User: The target is a C-type lysozyme inhibitor domain-containing protein from Phyllobacteriaceae.

Target sequence: MTVVASATTVAIKLPGKEKPQTTKATYTCPGRKMTVTYINTSANQFAVLDLGKTTVVTVSVISGSGARYVGQQYEWWTKGKEATFTDLMQNPQKPVTCTEAK

Starting minibinder: MSEEKILELIKKGNYKEAAKEVKKEYGLKKIKRVWATALENVKALQVKSGGEIYVFVKRQKKVKQEFHRELDVSDINQ

Modelled complex:
């Protein structure tokens, strides 16, 4: 499974002719809104985080609760409308709480 | 086909070699950042170059040694 993403475009190369399911959600985080694009395939789930200056692609990993995504130095975790954003290099023990907007 | 070689290197944990193969395969001039991940049921490589992000994912049984860190790109850019 390969994902190629740019500042404005995310391209996924899948085996066969599978088309991914893509949904977007906006979250209210301290001091900002963050748009997350969820890309789901039969084998993988991705969360593309729009951090403003940079775009981060995260991939799901098994989690005991909620949905856990990891990419670059970041972790994105969601459960219902609640989410956390964690900078694993700077503040691994201080998740930032975000809430999905309507 | 060329993705298969990259994924096999990732499966074996040869992340630096996998990143070199990505650079070669996609004709990338300069690798800016590389992250290697082995967490739970996933081994993955993320390569940032020229404003693009290339992500390769190999799902597997739970990894024995968890690993998630940025790799030094100096060797990869030689």
């Amino acid at each position: 499974m390969t994902v190629v993403a740019s500042a404005t475009t995310v391209a996924i190369k899948l085996p066969g002719k599978e088309k991914p399911q893509t949904t977007k959600a906006t979250y209210t985080c301290p001091g900002r809104k963050m748009t997350v694009t969820y890309i789901n395939t039969s084998a993988n789930q991705f969360a593309v985080l729009d951090l403003g200056k940079t775009t981060v692609v995260t991939v799901s990993v098994i989690s005991g609760s909620g949905a856990r995504y990891v990419g670059q130095q970041y972790e994105w975790w969601t459960k219902g409308k609640e989410a956390t954003f964690t900078d694993l290099m700077q503040n691994p023990q201080k998740p930032v709480t975000c809430t999905e907007a309507k | 086909m060329s993705e298969e070689k990259i994924l096999e290197l990732i499966k074996k944990g040869n992340y630096k070699e996998a990143a070199k193969e990505v650079k070669k395969e996609y004709g990338l001039k300069k690798i800016k950042r590389v992250w290697a991940t082995a967490l739970e049921n996933v081994k993955a490589l993320q390569v940032k170059s020229g404003g693009e992000i290339y992500v390769f994912v190999k799902r597997q049984k739970k990894v024995k040694q968890e690993f998630h860190r940025e790799l030094d790109v100096s060797d990869i850019n030689q």

Expert: All structures and outcomes here come from computed predictions, not from measured affinities.

User: The first round is Val55→Ala. The binder's Val55 pairs backbones with target Val3 and packs against target Val3 and Val57. Could the edit weaken the interaction?

Expert: Yes, it likely weakens it greatly, and no reliable pose emerges. Alanine can still form backbone hydrogen bonds, so lost hydrophobic packing is the probable cause.

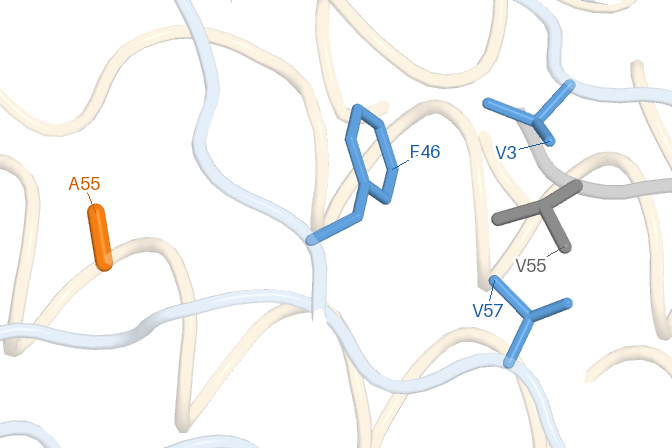
Val55→Ala overlaid on the reference pose near target Val3, Phe46 and Val57, with the old side chain gray, the new one orange and target residues blue. Throughout, dashed lines are the polar contacts of just the one model drawn; a bond that most other predictions lack is treated as absent in the text.

User: The binder's Arg59 hydrogen-bonds to target Ala43, Asn44 and Ser60, and rests against Asn44. Is Arg59→Glu an upgrade or a downgrade?

Expert: A large predicted downgrade, with no dependable placement of the binder. Arginine can donate several hydrogen bonds, including to backbone oxygens, which the shorter, negative glutamate presumably cannot replace.

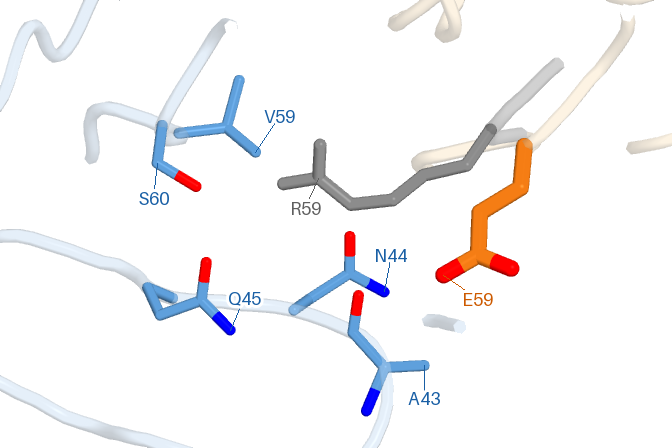
Arg59→Glu overlaid near target Ala43, Asn44 and Ser60.

User: Gly51, in a binder loop, only grazes target Ala5, Ser6 and Ala7. Pick the word for Gly51→Tyr binding: stronger or weaker?

Expert: Much weaker, as predicted, and the pose becomes uncertain. Such faint contacts explain little, but the loop may need glycine's flexibility or lack room for a ring.

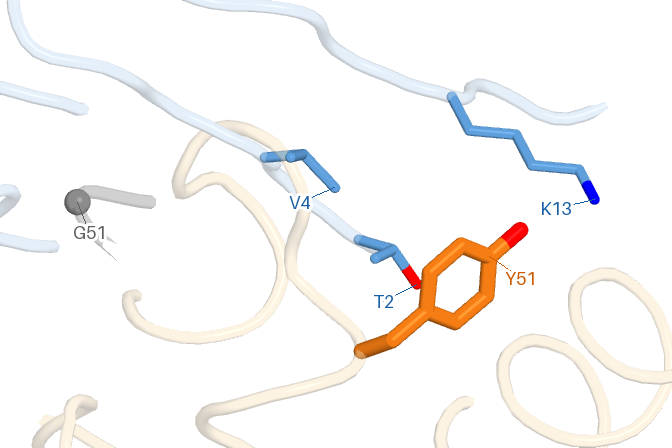
Gly51→Tyr overlaid near target Thr2, Val4 and Lys13.

User: The binder's His68 lies against target Val70 and Gly71 and hydrogen-bonds to the Gln72 backbone. Does His68→Phe bind less or more avidly than the reference?

Expert: More avidly in the prediction, so it becomes the reference. Phenylalanine packs against target Gln73, Leu88 and Met89, a partly greasy patch that probably suits a nonpolar ring. Elsewhere, binder Thr37 bonds to the target's Gln72 backbone, binder Glu40 forms a salt bridge with target Arg68, and binder Ile53 pairs backbones with target Ala11.

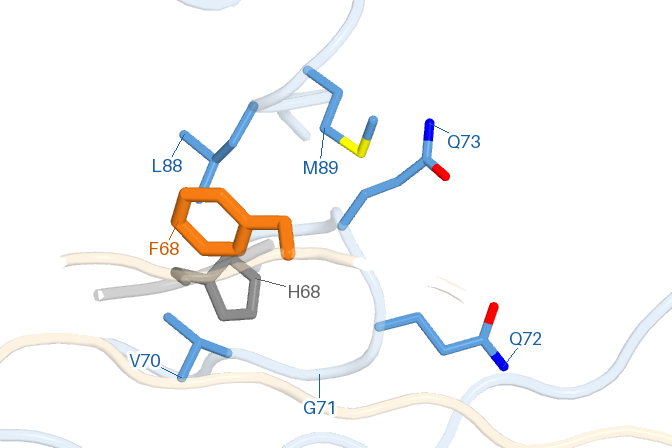
His68→Phe with target Val70, Gln72, Gln73, Leu88 and Met89.

User: The binder's Leu39 packs against target Val70. Verdict on Leu39→Arg?

Expert: Predicted to be severely detrimental in this design, leaving no trustworthy pose. Putting a charge beside a hydrophobic contact may be more than the present interface can support.

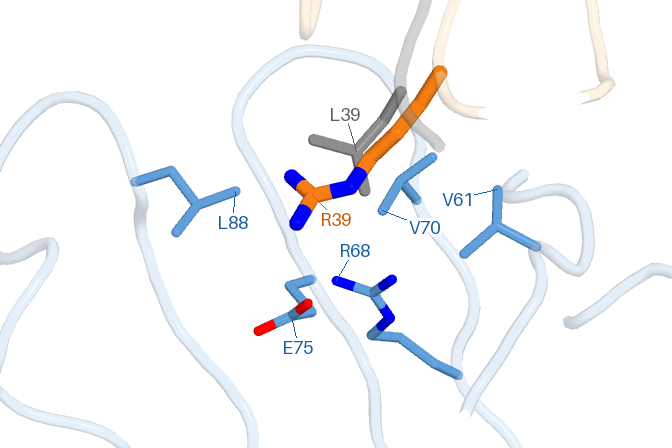
Leu39→Arg with target Arg68, Val70 and Glu75.

User: In the Phe68 reference, the binder's Val55 packs against target Val57. Briefly: Val55→Ala and binding?

Expert: It is expected to impair it sharply, again without a settled pose. The same result in two backgrounds suggests that this position needs more hydrophobic bulk than a methyl group.

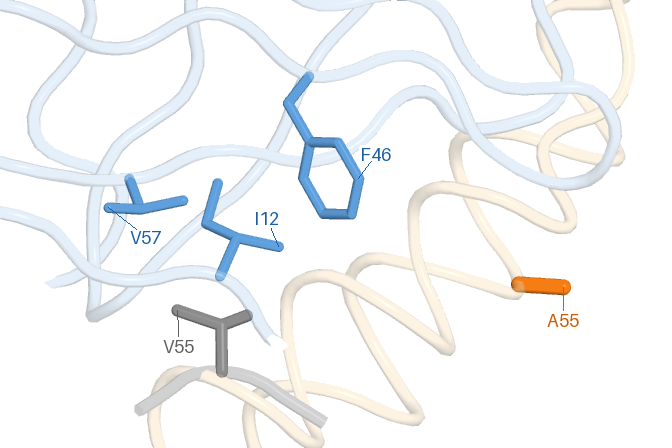
Val55→Ala overlaid near target Ile12, Phe46 and Val57.

User: Ala44, in the binder's second strand, has no consistent contact with the target. Could Ala44→Leu weaken the interaction?

Expert: Unlikely; it should strengthen it, and the edit joins Phe68 in the reference. Leucine reaches target Val59, probably filling hydrophobic space that alanine leaves open.

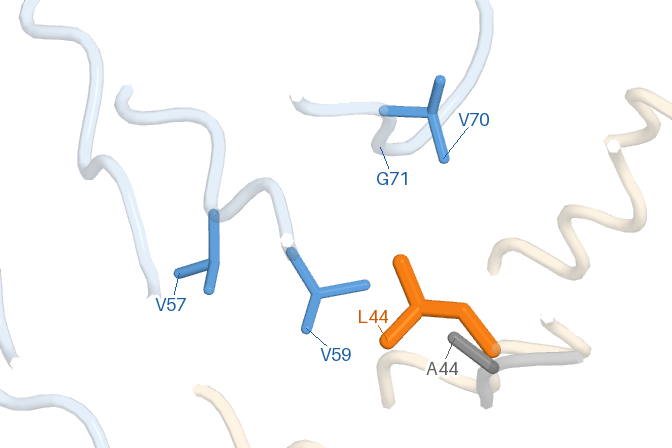
Ala44→Leu with target Val57, Val59, Val70 and Gly71.

User: Glu3, in the binder's first helix, rests against target Lys13. Is Glu3→Lys an upgrade or a downgrade?

Expert: A steep downgrade in the model, which finds no convincing pose. A positive charge may be unwelcome near the target's lysine, though the glutamate shows no salt bridge to it.

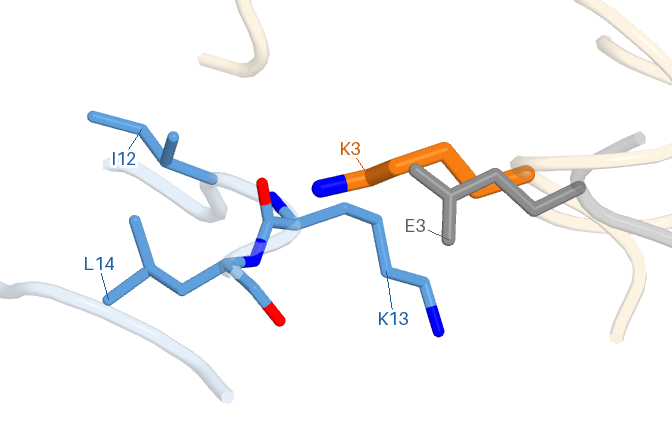
Glu3→Lys overlaid near target Ile12, Lys13 and Leu14.

User: With Leu44 in place, the binder's Leu39 still touches target Val70. Is binding stronger or weaker with Leu39→Arg?

Expert: Stronger, by prediction, and Arg39 is carried forward. It keeps the Val70 contact and forms a salt bridge with target Glu75, despite the like charge of target Arg68 nearby. Binder Gly51 also gains backbone pairing with target Ala11. Only Leu44 separates this round from the earlier attempt, so its packing may steady the interface enough for the salt bridge to pay off.

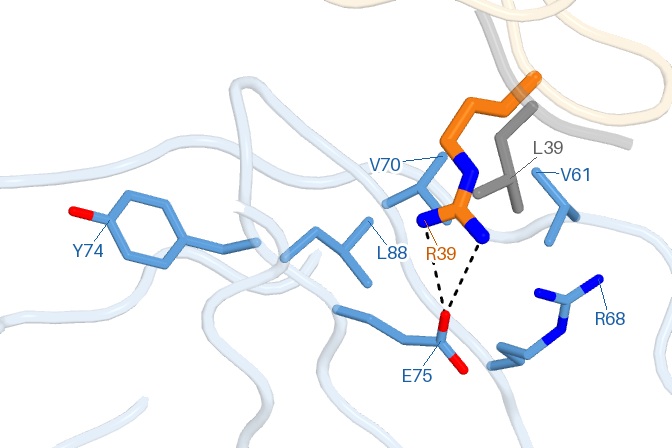
Leu39→Arg with target Arg68, Val70, Tyr74 and Glu75.

User: The binder's Glu52 packs against target Lys13 and forms a salt bridge with it. Does Glu52→Asp bind less or more avidly than the reference?

Expert: Less avidly, as modelled. Aspartate loses the bridge and touches target Thr9, while binder Ile53 picks up backbone pairing with that same threonine. The strand appears to slip, so length seems to matter as well as charge.

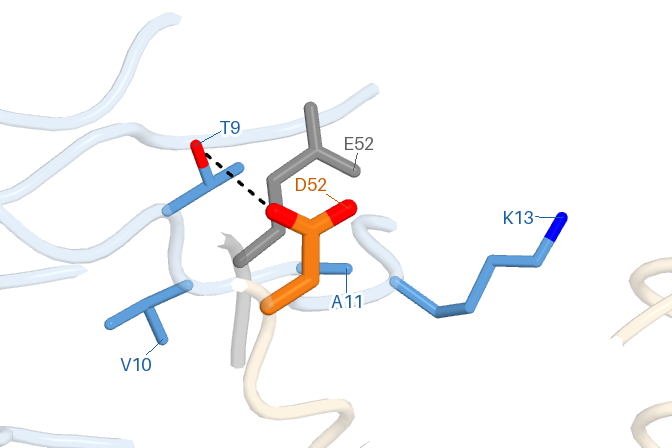
Glu52→Asp with target Thr9, Val10, Ala11 and Lys13.

User: Tyr26, in the binder's second helix, leans on target Thr2. Verdict on Tyr26→Phe?

Expert: Detrimental, according to the prediction. The ring touches target Met1 instead. Only a hydroxyl is removed, and it has no evident hydrogen bond to the target, so the contacts leave this result unexplained.

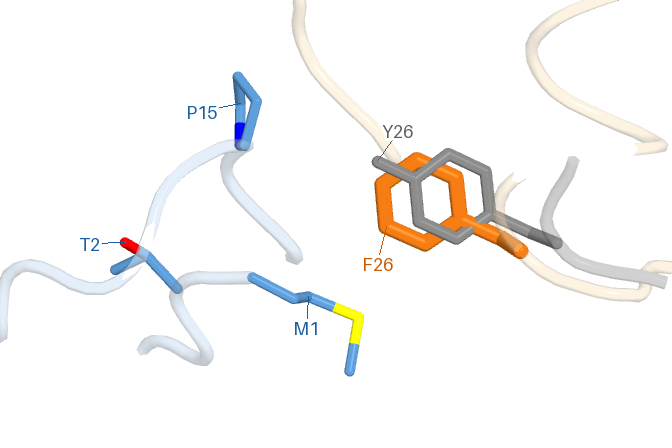
Tyr26→Phe with target Met1, Thr2 and Pro15.

User: The binder's Phe56 sits against target Pro15. Briefly: Phe56→Ala and binding?

Expert: It should impair it. Alanine makes no lasting contact, and backbone pairing shifts, with binder Val55 rather than Gly51 bonding to target Ala11. Aromatic rings pack well on proline, and this one may help keep the strands in register.

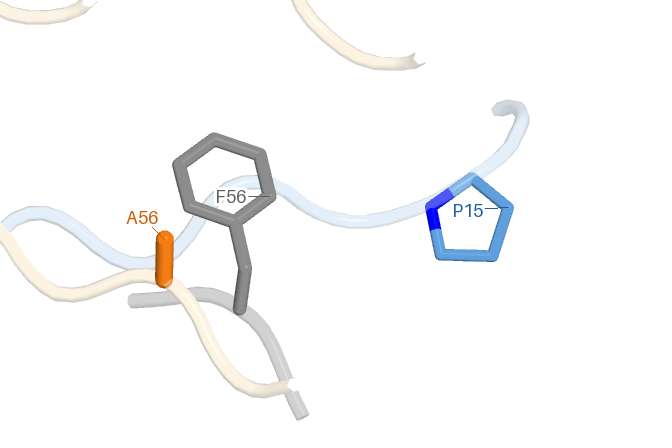
Phe56→Ala with target Pro15.

User: The binder's Arg39 touches target Val70, bridges to Glu75 and lies near Arg68. Could Arg39→Ala weaken the interaction?

Expert: Yes, it likely does, and Arg39 stays. Alanine still touches Val70 but cannot pair with Glu75. Binder Glu66 gains a salt bridge to target Arg68, apparently too little to compensate. In this background, arginine's bridge seems worth the nearby repulsion.

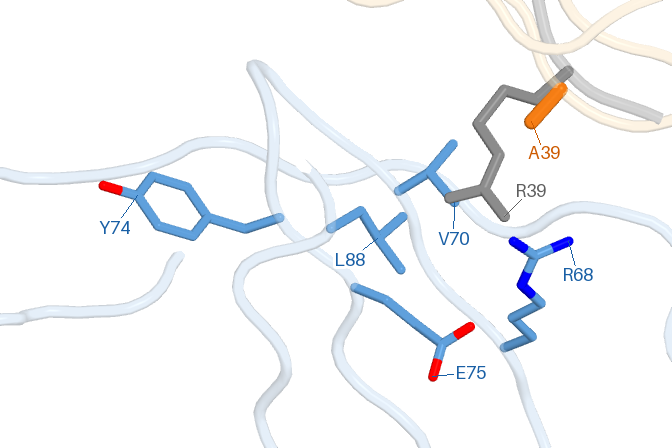
Arg39→Ala with target Arg68, Val70 and Glu75.

User: The binder's Ile53 packs among target Val10, Ile12 and Val57, and pairs backbones with Ala11 and Lys13. Is Ile53→Lys an upgrade or a downgrade?

Expert: A major computed downgrade. The binder moves, and lysine hydrogen-bonds to the target's Thr55 backbone and to Gln72. The hydrophobic cluster probably cannot accommodate a charge.

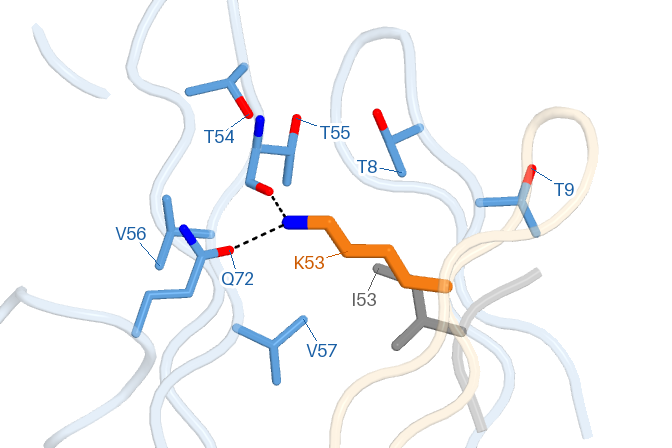
Ile53→Lys with target Thr55, Val56, Val57 and Gln72.

User: The binder's Gln46 packs against target Val57 and hydrogen-bonds to its backbone and to target Gln72. Stronger or weaker binding with Gln46→Asn?

Expert: Far weaker, the model suggests. Asparagine holds no stable contact, the pose changes, and binder Arg39 loses its bridge to target Glu75. The same amide on a chain one carbon shorter probably cannot reach its partners.

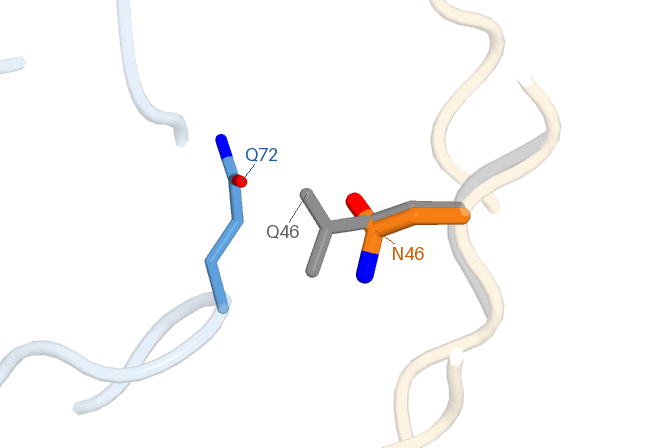
Gln46→Asn with target Gln72, the old binder overlaid on the new pose.

User: The binder's Glu3 now lies against target Pro15. Does Glu3→Arg bind less or more avidly than the reference?

Expert: It is predicted to bind much less avidly, with no credible pose. Lysine fared similarly, which suggests that positive charge is the problem, although the proline contact does not show why.

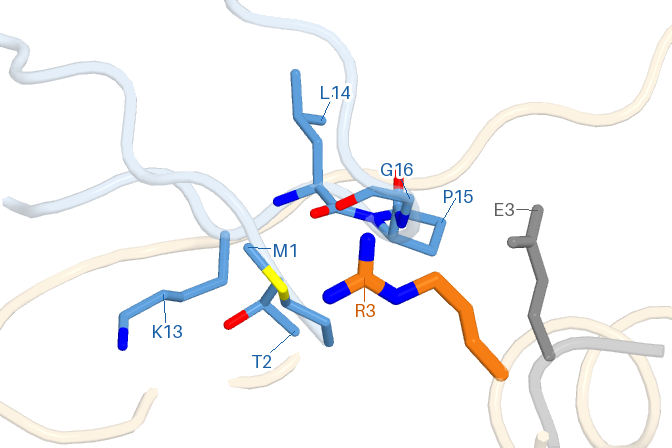
Glu3→Arg overlaid near target Lys13, Leu14, Pro15 and Gly16.

User: Which design is best overall?

Expert: The one carrying His68→Phe, Ala44→Leu and Leu39→Arg. Its interface is confidently modelled, and its predicted binding is far better than that of the start.

Final sequence: MSEEKILELIKKGNYKEAAKEVKKEYGLKKIKRVWATARENVKLLQVKSGGEIYVFVKRQKKVKQEFFRELDVSDINQ

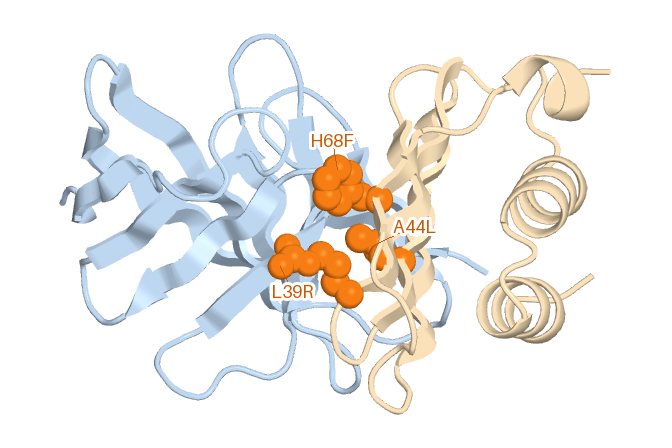
The whole final complex, with the target pale blue, the binder pale orange and side chains that differ from the start as orange spheres.

User: What does this target want from a binder?

Expert: The predictions favor a binder strand paired with the target's backbone at Ala11 and Lys13, backed by hydrophobic side chains. Binder Ile53 and Val55 meet target Val10, Ile12, Leu14, Phe46 and Val57. Binder Leu44 covers target Val59, and aromatic rings at binder positions 56 and 68 meet target Pro15 and the Leu88–Met89 patch, respectively.

They also favor polar side chains with enough reach: binder Gln46 for the target's Val57 backbone and Gln72, binder Glu52 for target Lys13, and binder Arg59 for target Ala43, Asn44 and Ser60. Binder Arg39, pairing with target Glu75, is favored only once Leu44 is present.

On the binder, they argue against shortening positions 46, 52, 55 or 56, placing positive charge at 3 or 53, and reversing the charge at 59. Gly51 and Tyr26 are also favored over the one larger or less polar replacement tried at each, for less clear reasons.